# Substitutions in a minibinder against the thioesterase FadM

The starting design was a 66-residue minibinder, a helix followed by β-strands, with no reliably predicted way of sitting on its target, the acyl-CoA thioesterase FadM from Pseudoteredinibacter. All structures and outcomes here were computed, with no affinity measurements behind them.

Target sequence: MESTIPVGKDDVNLAGHVDNVVLYRWFNEQRLELFDTVSQRRGKAFVPPYVKTELQFKREVFDHEAVKIELELTHTGNRSFQLYQVLRQDGDICATCETVAVNFCTETQEVIALDESLKALLAELL

Starting binder sequence: SDEEYERLVRKVSRIALDAAEAYSDEYGELTVLVLFDYFDDDSGRWYNAVLIVYDGEVIFIDIEEL

The two are predicted to dock like this:
Amino acid sequence: MESTIPVGKDDVNLAGHVDNVVLYRWFNEQRLELFDTVSQRRGKAFVPPYVKTELQFKREVFDHEAVKIELELTHTGNRSFQLYQVLRQDGDICATCETVAVNFCTETQEVIALDESLKALLAELL
Amino acid sequence: SDEEYERLVRKVSRIALDAAEAYSDEYGELTVLVLFDYFDDDSGRWYNAVLIVYDGEVIFIDIEEL
């Protein structure tokens, strides 16, 4: 899954680069887009709690070029899954975000196993 | 109210314990931080919940209304 995000003057701070909070917001918004799509496709809410988020900041992001964020599914456990996002500007890796989330069922209020239907849908979308 | 808060703490703690167990089973970690937004049907309000679970026990909890 790839997103292209325009970078405007409102996205940069006084030092002329995008703040880390803004980069995290873009990562989070891309994950929310995925979760909304899963919710729509299966007709049931998909709102996985996060149990790990790791950000790495490698290069500053400026307002001269759009950024691209690639999202991939890097691991599926019994009741958990791992997402990895790479933010690039001008082909350079600027930031990464690793997220581990759990399969929370809103109907039973329990964390449940990833069934084959959900795994297949995630594989289709990513 | 104190009763409403206690019910909220029990509900979010149950979710966090479940999530921490799922993470620990897969990754082998004893300490798990769990972060989520929670809609409380009783109050009709959204909350942000942050919990730390160590070896199946909640050792830290912070709940803030959104």

Each variant was made from the running best binder and compared with it.

## The binder's helix and first strand

The first variant combined Tyr23Gln in the helix with Val34Gln in the first strand; neither original residue had assignable contacts. It ranked worse. Both substitutions traded hydrophobic surface for a polar amide, but the pose remained uncertain and offered no explanation.

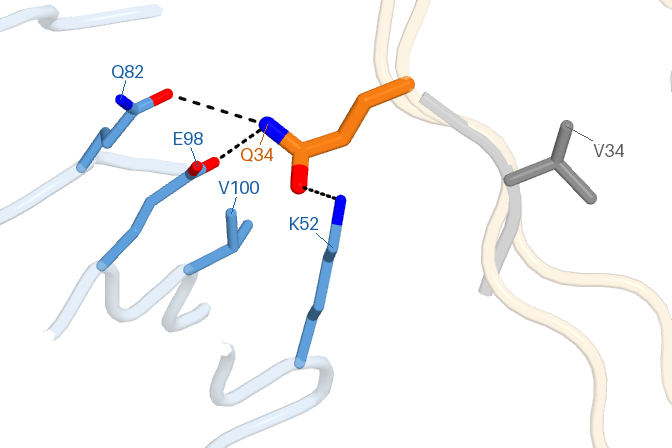
Val34Gln near target Lys52, Gln82, Glu98 and Val100, with the old binder laid onto the new pose (old side chain gray, new one orange, target residues blue). Here and below, any dashes link polar atoms that lie close in one sampled model; only those that persist from model to model count as bonds in the text.

Ala19Glu and Glu21Arg added one charge to the helix and reversed another, again at positions without known partners. This pair also ranked worse than the start. No dependable pose emerged to show why.

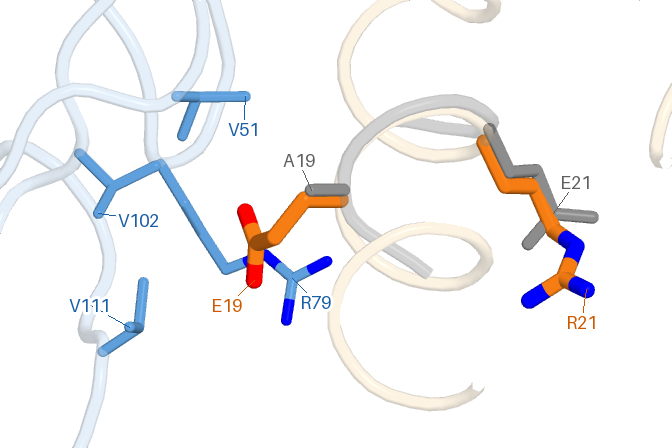
Ala19Glu and Glu21Arg near target Val51, Arg79, Val102 and Val111, with the old binder laid onto the new pose.

Glu21Asn removed a helix charge while Leu33Ile put a β-branched side chain in the strand. The variant ranked worse, and with the binder still unplaced, the cause stayed open.

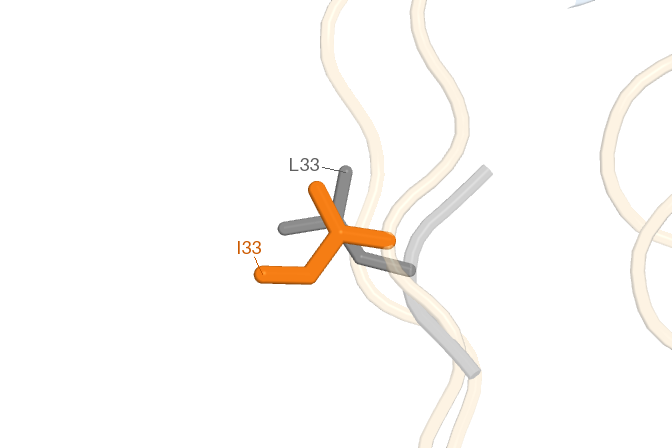
Leu33Ile, with no target residue close enough to draw.

Next came Glu21Gln with Tyr38Asn, replacing an acid and an aromatic ring with amides. The ranking was essentially unchanged, so the start remained the running best. In this model, binder Asn38 lay against target Val47, and binder Gln21 grazed target Arg79.

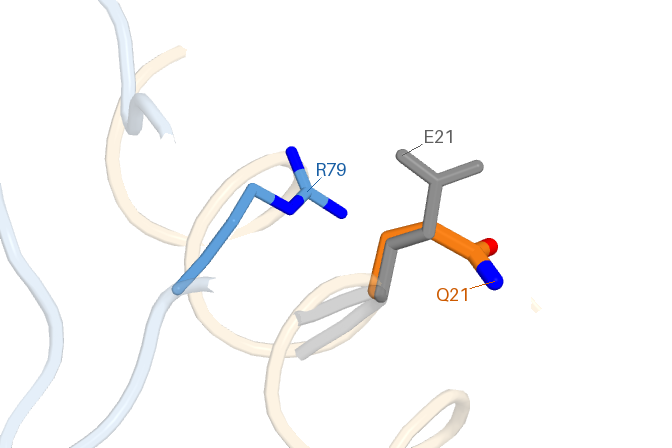
Glu21Gln beside target Arg79.

Asp37Leu replaced a strand carboxylate, which had no assignable partner, with a hydrophobic side chain. It ranked better and became the running best. Leu37 made only glancing contact with target Val47, so the benefit may have come from removing a charge near a nonpolar patch, or from leucine's greater suitability for a strand.

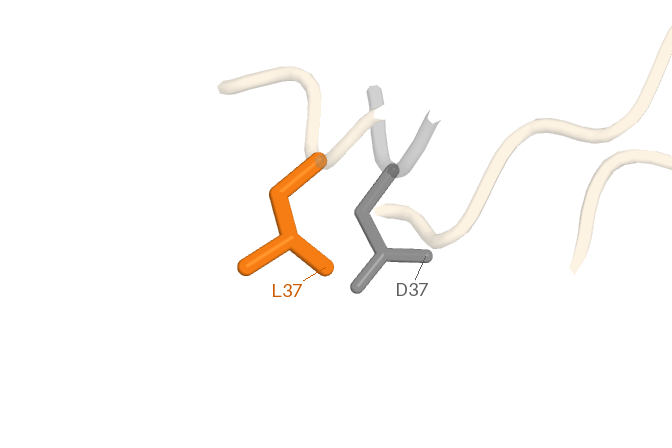
Asp37Leu, with no target residue within drawing range.

## Target loops and the strand at Tyr50

Arg14Lys and Phe36Met were made together. Binder Arg14 had rested on target Gln109 and hydrogen-bonded to its backbone, while binder Phe36 had covered target Pro49. The variant ranked better, and both were kept. Lys14 had no lasting target contact and Met36 stayed on Pro49; elsewhere, binder Ala19 met target Val102 and binder Trp46 met target Val47. A flexible methionine may have let the surfaces settle together, though neither substitution was tested alone.

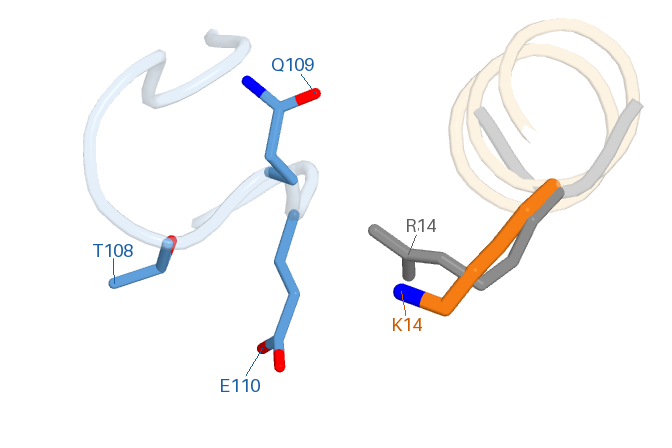
Arg14Lys near target Thr108, Gln109 and Glu110.

Glu26Leu was paired with Leu35Ile. Binder Glu26 had hydrogen-bonded to target His75 and lain against Gly77 nearby, and binder Leu35 had shared a backbone hydrogen bond with target Tyr50. The pair ranked far worse and lost a reliable pose. Leucine's side chain cannot accept a hydrogen bond, a plausible cause, although isoleucine could also have disturbed the strand pairing.

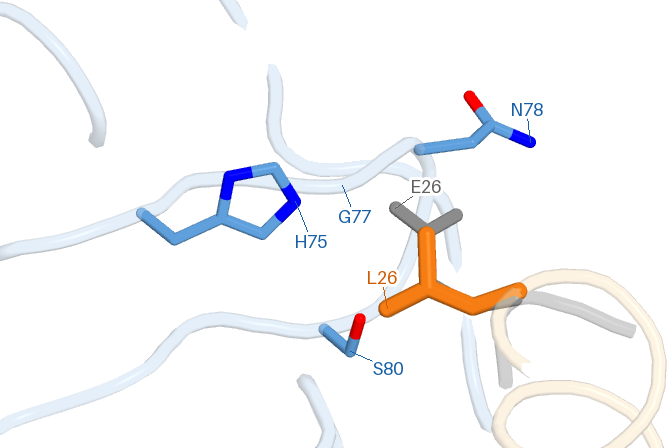
Glu26Leu among target His75, Gly77, Asn78 and Ser80.

Glu21Lys reversed the charge of a binder residue that formed a salt bridge with target Arg79. It ranked worse. Lys21 only brushed the arginine, probably because attraction had given way to repulsion.

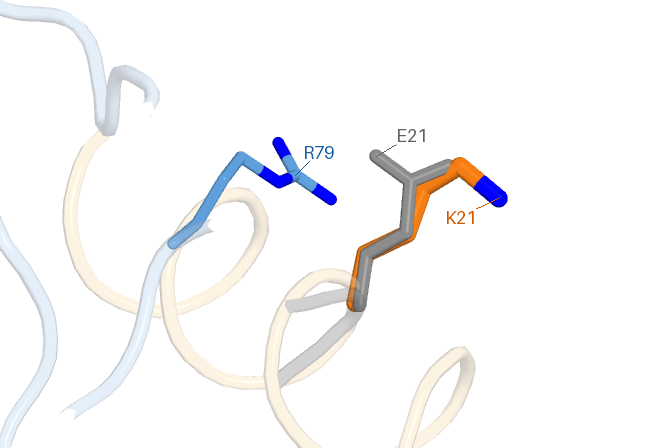
Glu21Lys beside target Arg79.

Leu35Asp put an acid at the position whose backbone paired with target Tyr50. Ranking better, it was carried forward. Asp35 kept the same hydrogen bond, which needs no particular side chain, so the contacts did not explain the gain.

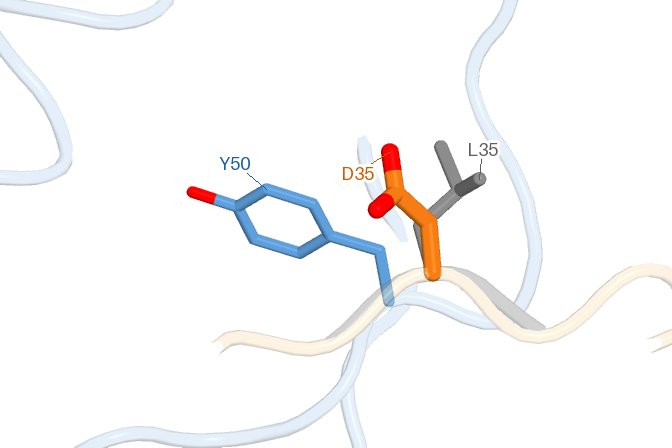
Leu35Asp beside target Tyr50.

Ala22Thr and Met36Lys altered the binder residues lying against target Arg79 and Pro49, respectively. The result ranked far worse, and the binder could no longer be placed with confidence. Lysine may have brought a charge to a site that had accepted nonpolar phenylalanine and methionine, or threonine may have crowded the helix contact.

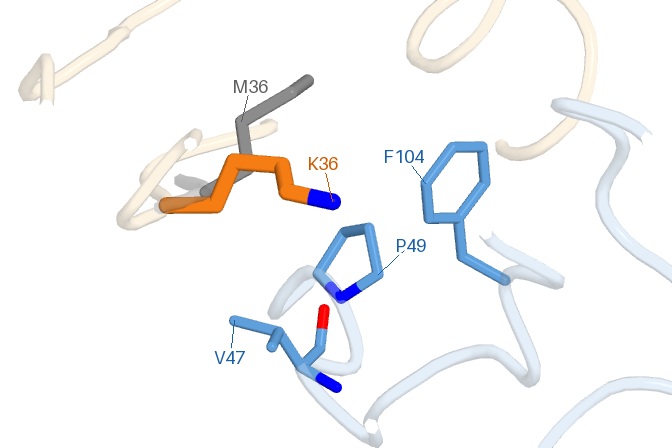
Met36Lys near target Val47, Pro49 and Phe104, with the variant laid onto the earlier design's pose.

## The helix face and its neighbours

Glu26Gln changed only the binder carboxylate that by then hydrogen-bonded to target His75 and Ser80. This variant ranked far worse, with no trustworthy pose. Glutamine has nearly the same shape and can still form hydrogen bonds, which suggested that the site depended on the negative charge or on both oxygens acting as acceptors. That reading also fitted the earlier leucine variant.

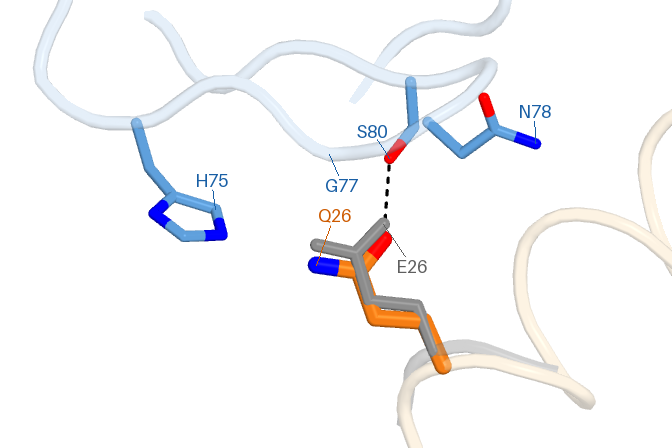
Glu26Gln among target His75, Gly77, Asn78 and Ser80.

Ile15Tyr and Leu37Trp introduced aromatic rings where binder Ile15 had touched target Phe104 and binder Leu37 had touched target Val47. Together they ranked far worse, leaving the pose unresolved. Either ring may have been too bulky for a space that suited an aliphatic side chain.

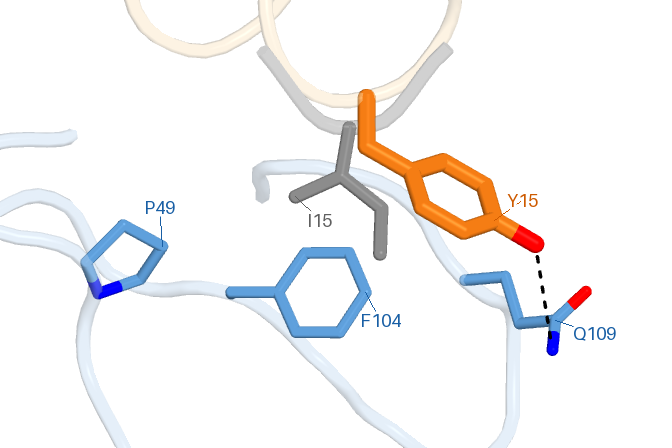
Ile15Tyr near target Pro49, Phe104 and Gln109.

Asp18Thr and Glu21Gln neutralized two helix acids, the first lying against target Val111 and the second salt-bridged to target Arg79. The variant ranked far worse. Thr18 contacted target Glu110 and Val111, and binder Ala22 also reached Val111, but Gln21 scarcely met Arg79. The added packing apparently could not offset the lost charges. Glu21Gln had appeared in a neutral variant before any salt bridge was evident, so its share of this loss was uncertain.

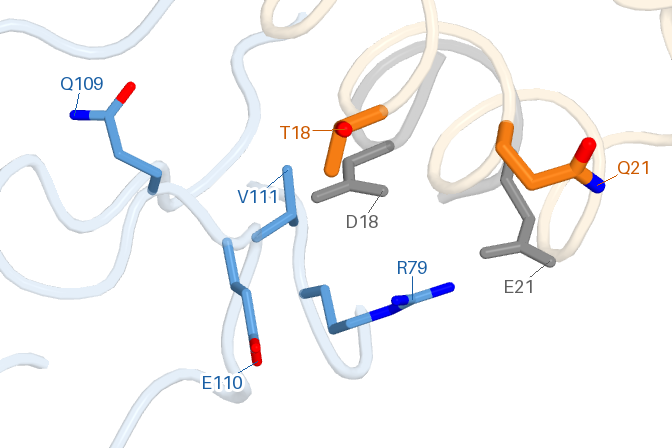
Asp18Thr and Glu21Gln near target Arg79, Gln109, Glu110 and Val111.

Tyr23His came with Glu26Phe. The binder's tyrosine had spread across target Val51, Lys52 and Val100, and its glutamate had bonded to target His75 and Ser80. This combination ranked far worse and gave no credible placement. Loss of the carboxylate could have been enough, as Glu26Gln showed, though a smaller, more polar histidine may also have covered the valines less well.

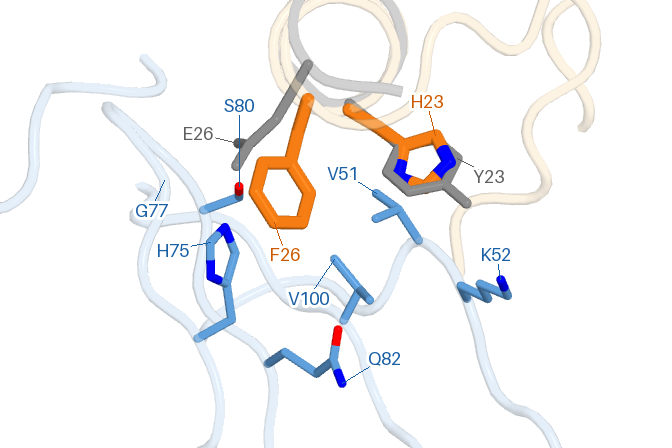
Tyr23His and Glu26Phe with target Val51, Lys52, His75, Ser80 and Val100.

Ile15Val and Leu33Val each removed a carbon. Binder Ile15 had sat against target Phe104, while binder Leu33 had skimmed target Tyr50 and Val51. The pair ranked better and entered the running best. Val15 retained the Phe104 contact, Val33 lightly touched target Tyr50, Val51 and Lys52, and binder Tyr38 gained a hydrogen bond to target Gln109. Smaller side chains perhaps allowed a closer fit, but their effects could not be separated.

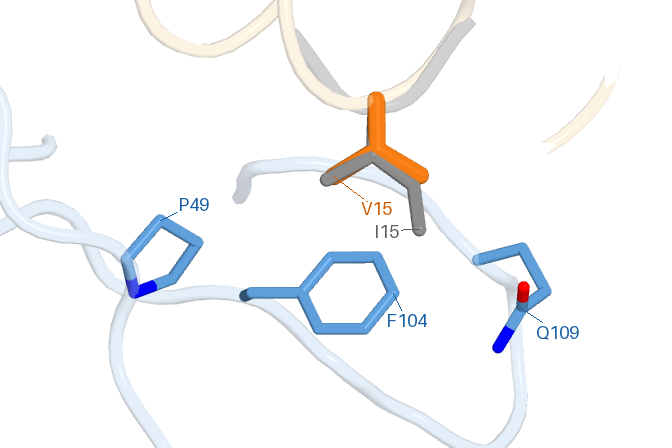
Ile15Val near target Pro49, Phe104 and Gln109.

## The outer strands and the middle of the interface

Tyr54Asp and Ile59Thr lay in the binder's second and third strands, where neither old residue had a persistent target contact. They ranked better and were both retained. The new residues also stayed clear of the target, while binder Tyr27 gained a hydrogen bond to target Gln82. Any benefit was presumably indirect, and the contacts did not reveal how it arose.

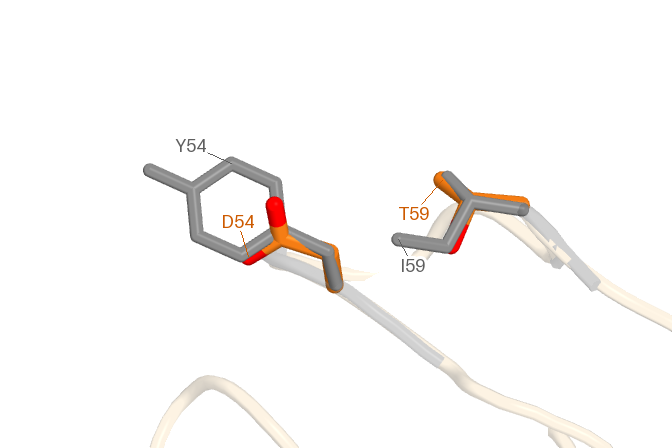
Tyr54Asp and Ile59Thr, with no target residue near enough to show.

Ala22Ile and Tyr38Ile followed. Binder Ala22 had nestled against target Arg79, and binder Tyr38 had leaned on target Phe104 and Gln109, hydrogen-bonding to the latter. The variant ranked far worse, without a dependable pose. Like threonine before it, isoleucine may have been too large at position 22, but both were tested alongside another substitution, and here losing the tyrosine's ring and hydroxyl was equally plausible.

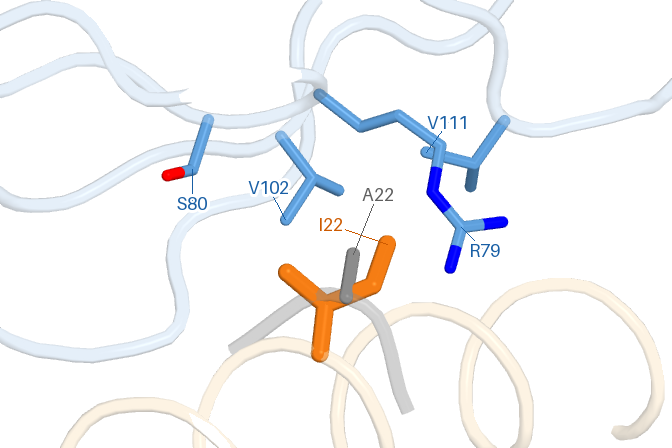
Ala22Ile near target Arg79, Ser80, Val102 and Val111.

Ala19Lys was combined with Asp25Asn. Binder Ala19 had been just within reach of target Val51, Val102 and Val111, and binder Asp25 had formed a salt bridge with target Arg79. These ranked far worse, and the placement became uncertain. Forcing a long, charged side chain among valines was a likely cost, consistent with the earlier variant containing Ala19Glu, although removing the salt bridge may also have mattered.

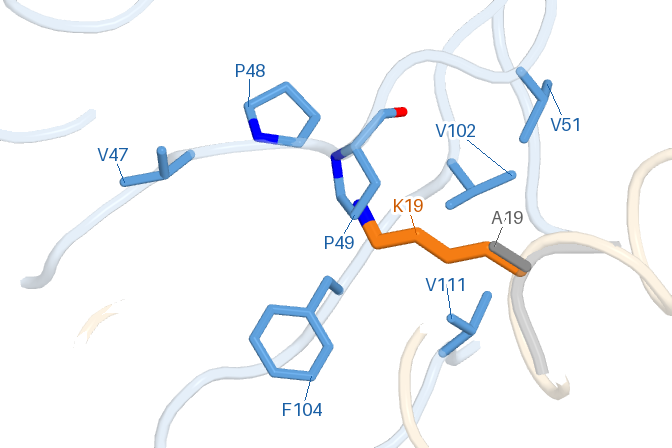
Ala19Lys near target Pro49, Val51, Val102, Phe104 and Val111, with the variant laid onto the earlier design's pose.

## The whole interface

The overall best design carried Arg14Lys, Ile15Val, Leu33Val, Leu35Asp, Phe36Met, Asp37Leu, Tyr54Asp and Ile59Thr. It ranked far better than the start and had a confidently predicted interface.

Final binder sequence: SDEEYERLVRKVSKVALDAAEAYSDEYGELTVVVDMLYFDDDSGRWYNAVLIVDDGEVTFIDIEEL

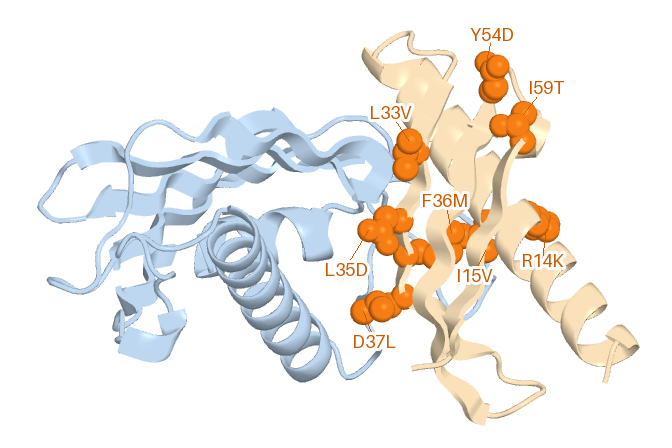
The final complex, with the target pale blue, the binder pale orange and side chains that differ from the start as orange spheres.

The predictions favored a binder helix with acids facing the target's polar loop region. Binder Glu26, hydrogen-bonded to target His75 and the backbone of target Asn78, did not tolerate even glutamine. Binder Glu21 and Asp25 paired with target Arg79. Along the same helix, the models favored compact residues at positions 15, 19 and 22, with binder Tyr23 and Tyr27 over the surface around target Val100.

On the binder's first strand, they favored backbone pairing between position 35 and target Tyr50, moderately sized nonpolar residues at 36 and 37 against target Pro49 and Val47, and tyrosine at 38 against target Phe104 and Gln109. The clearest changes to avoid were neutralizing binder Glu26 and reversing the charge of binder Glu21. Paired substitutions also argued, less directly, against charge at binder positions 19 and 36, extra bulk at 15, 22 and 37, and replacing the tyrosines at 23 and 38.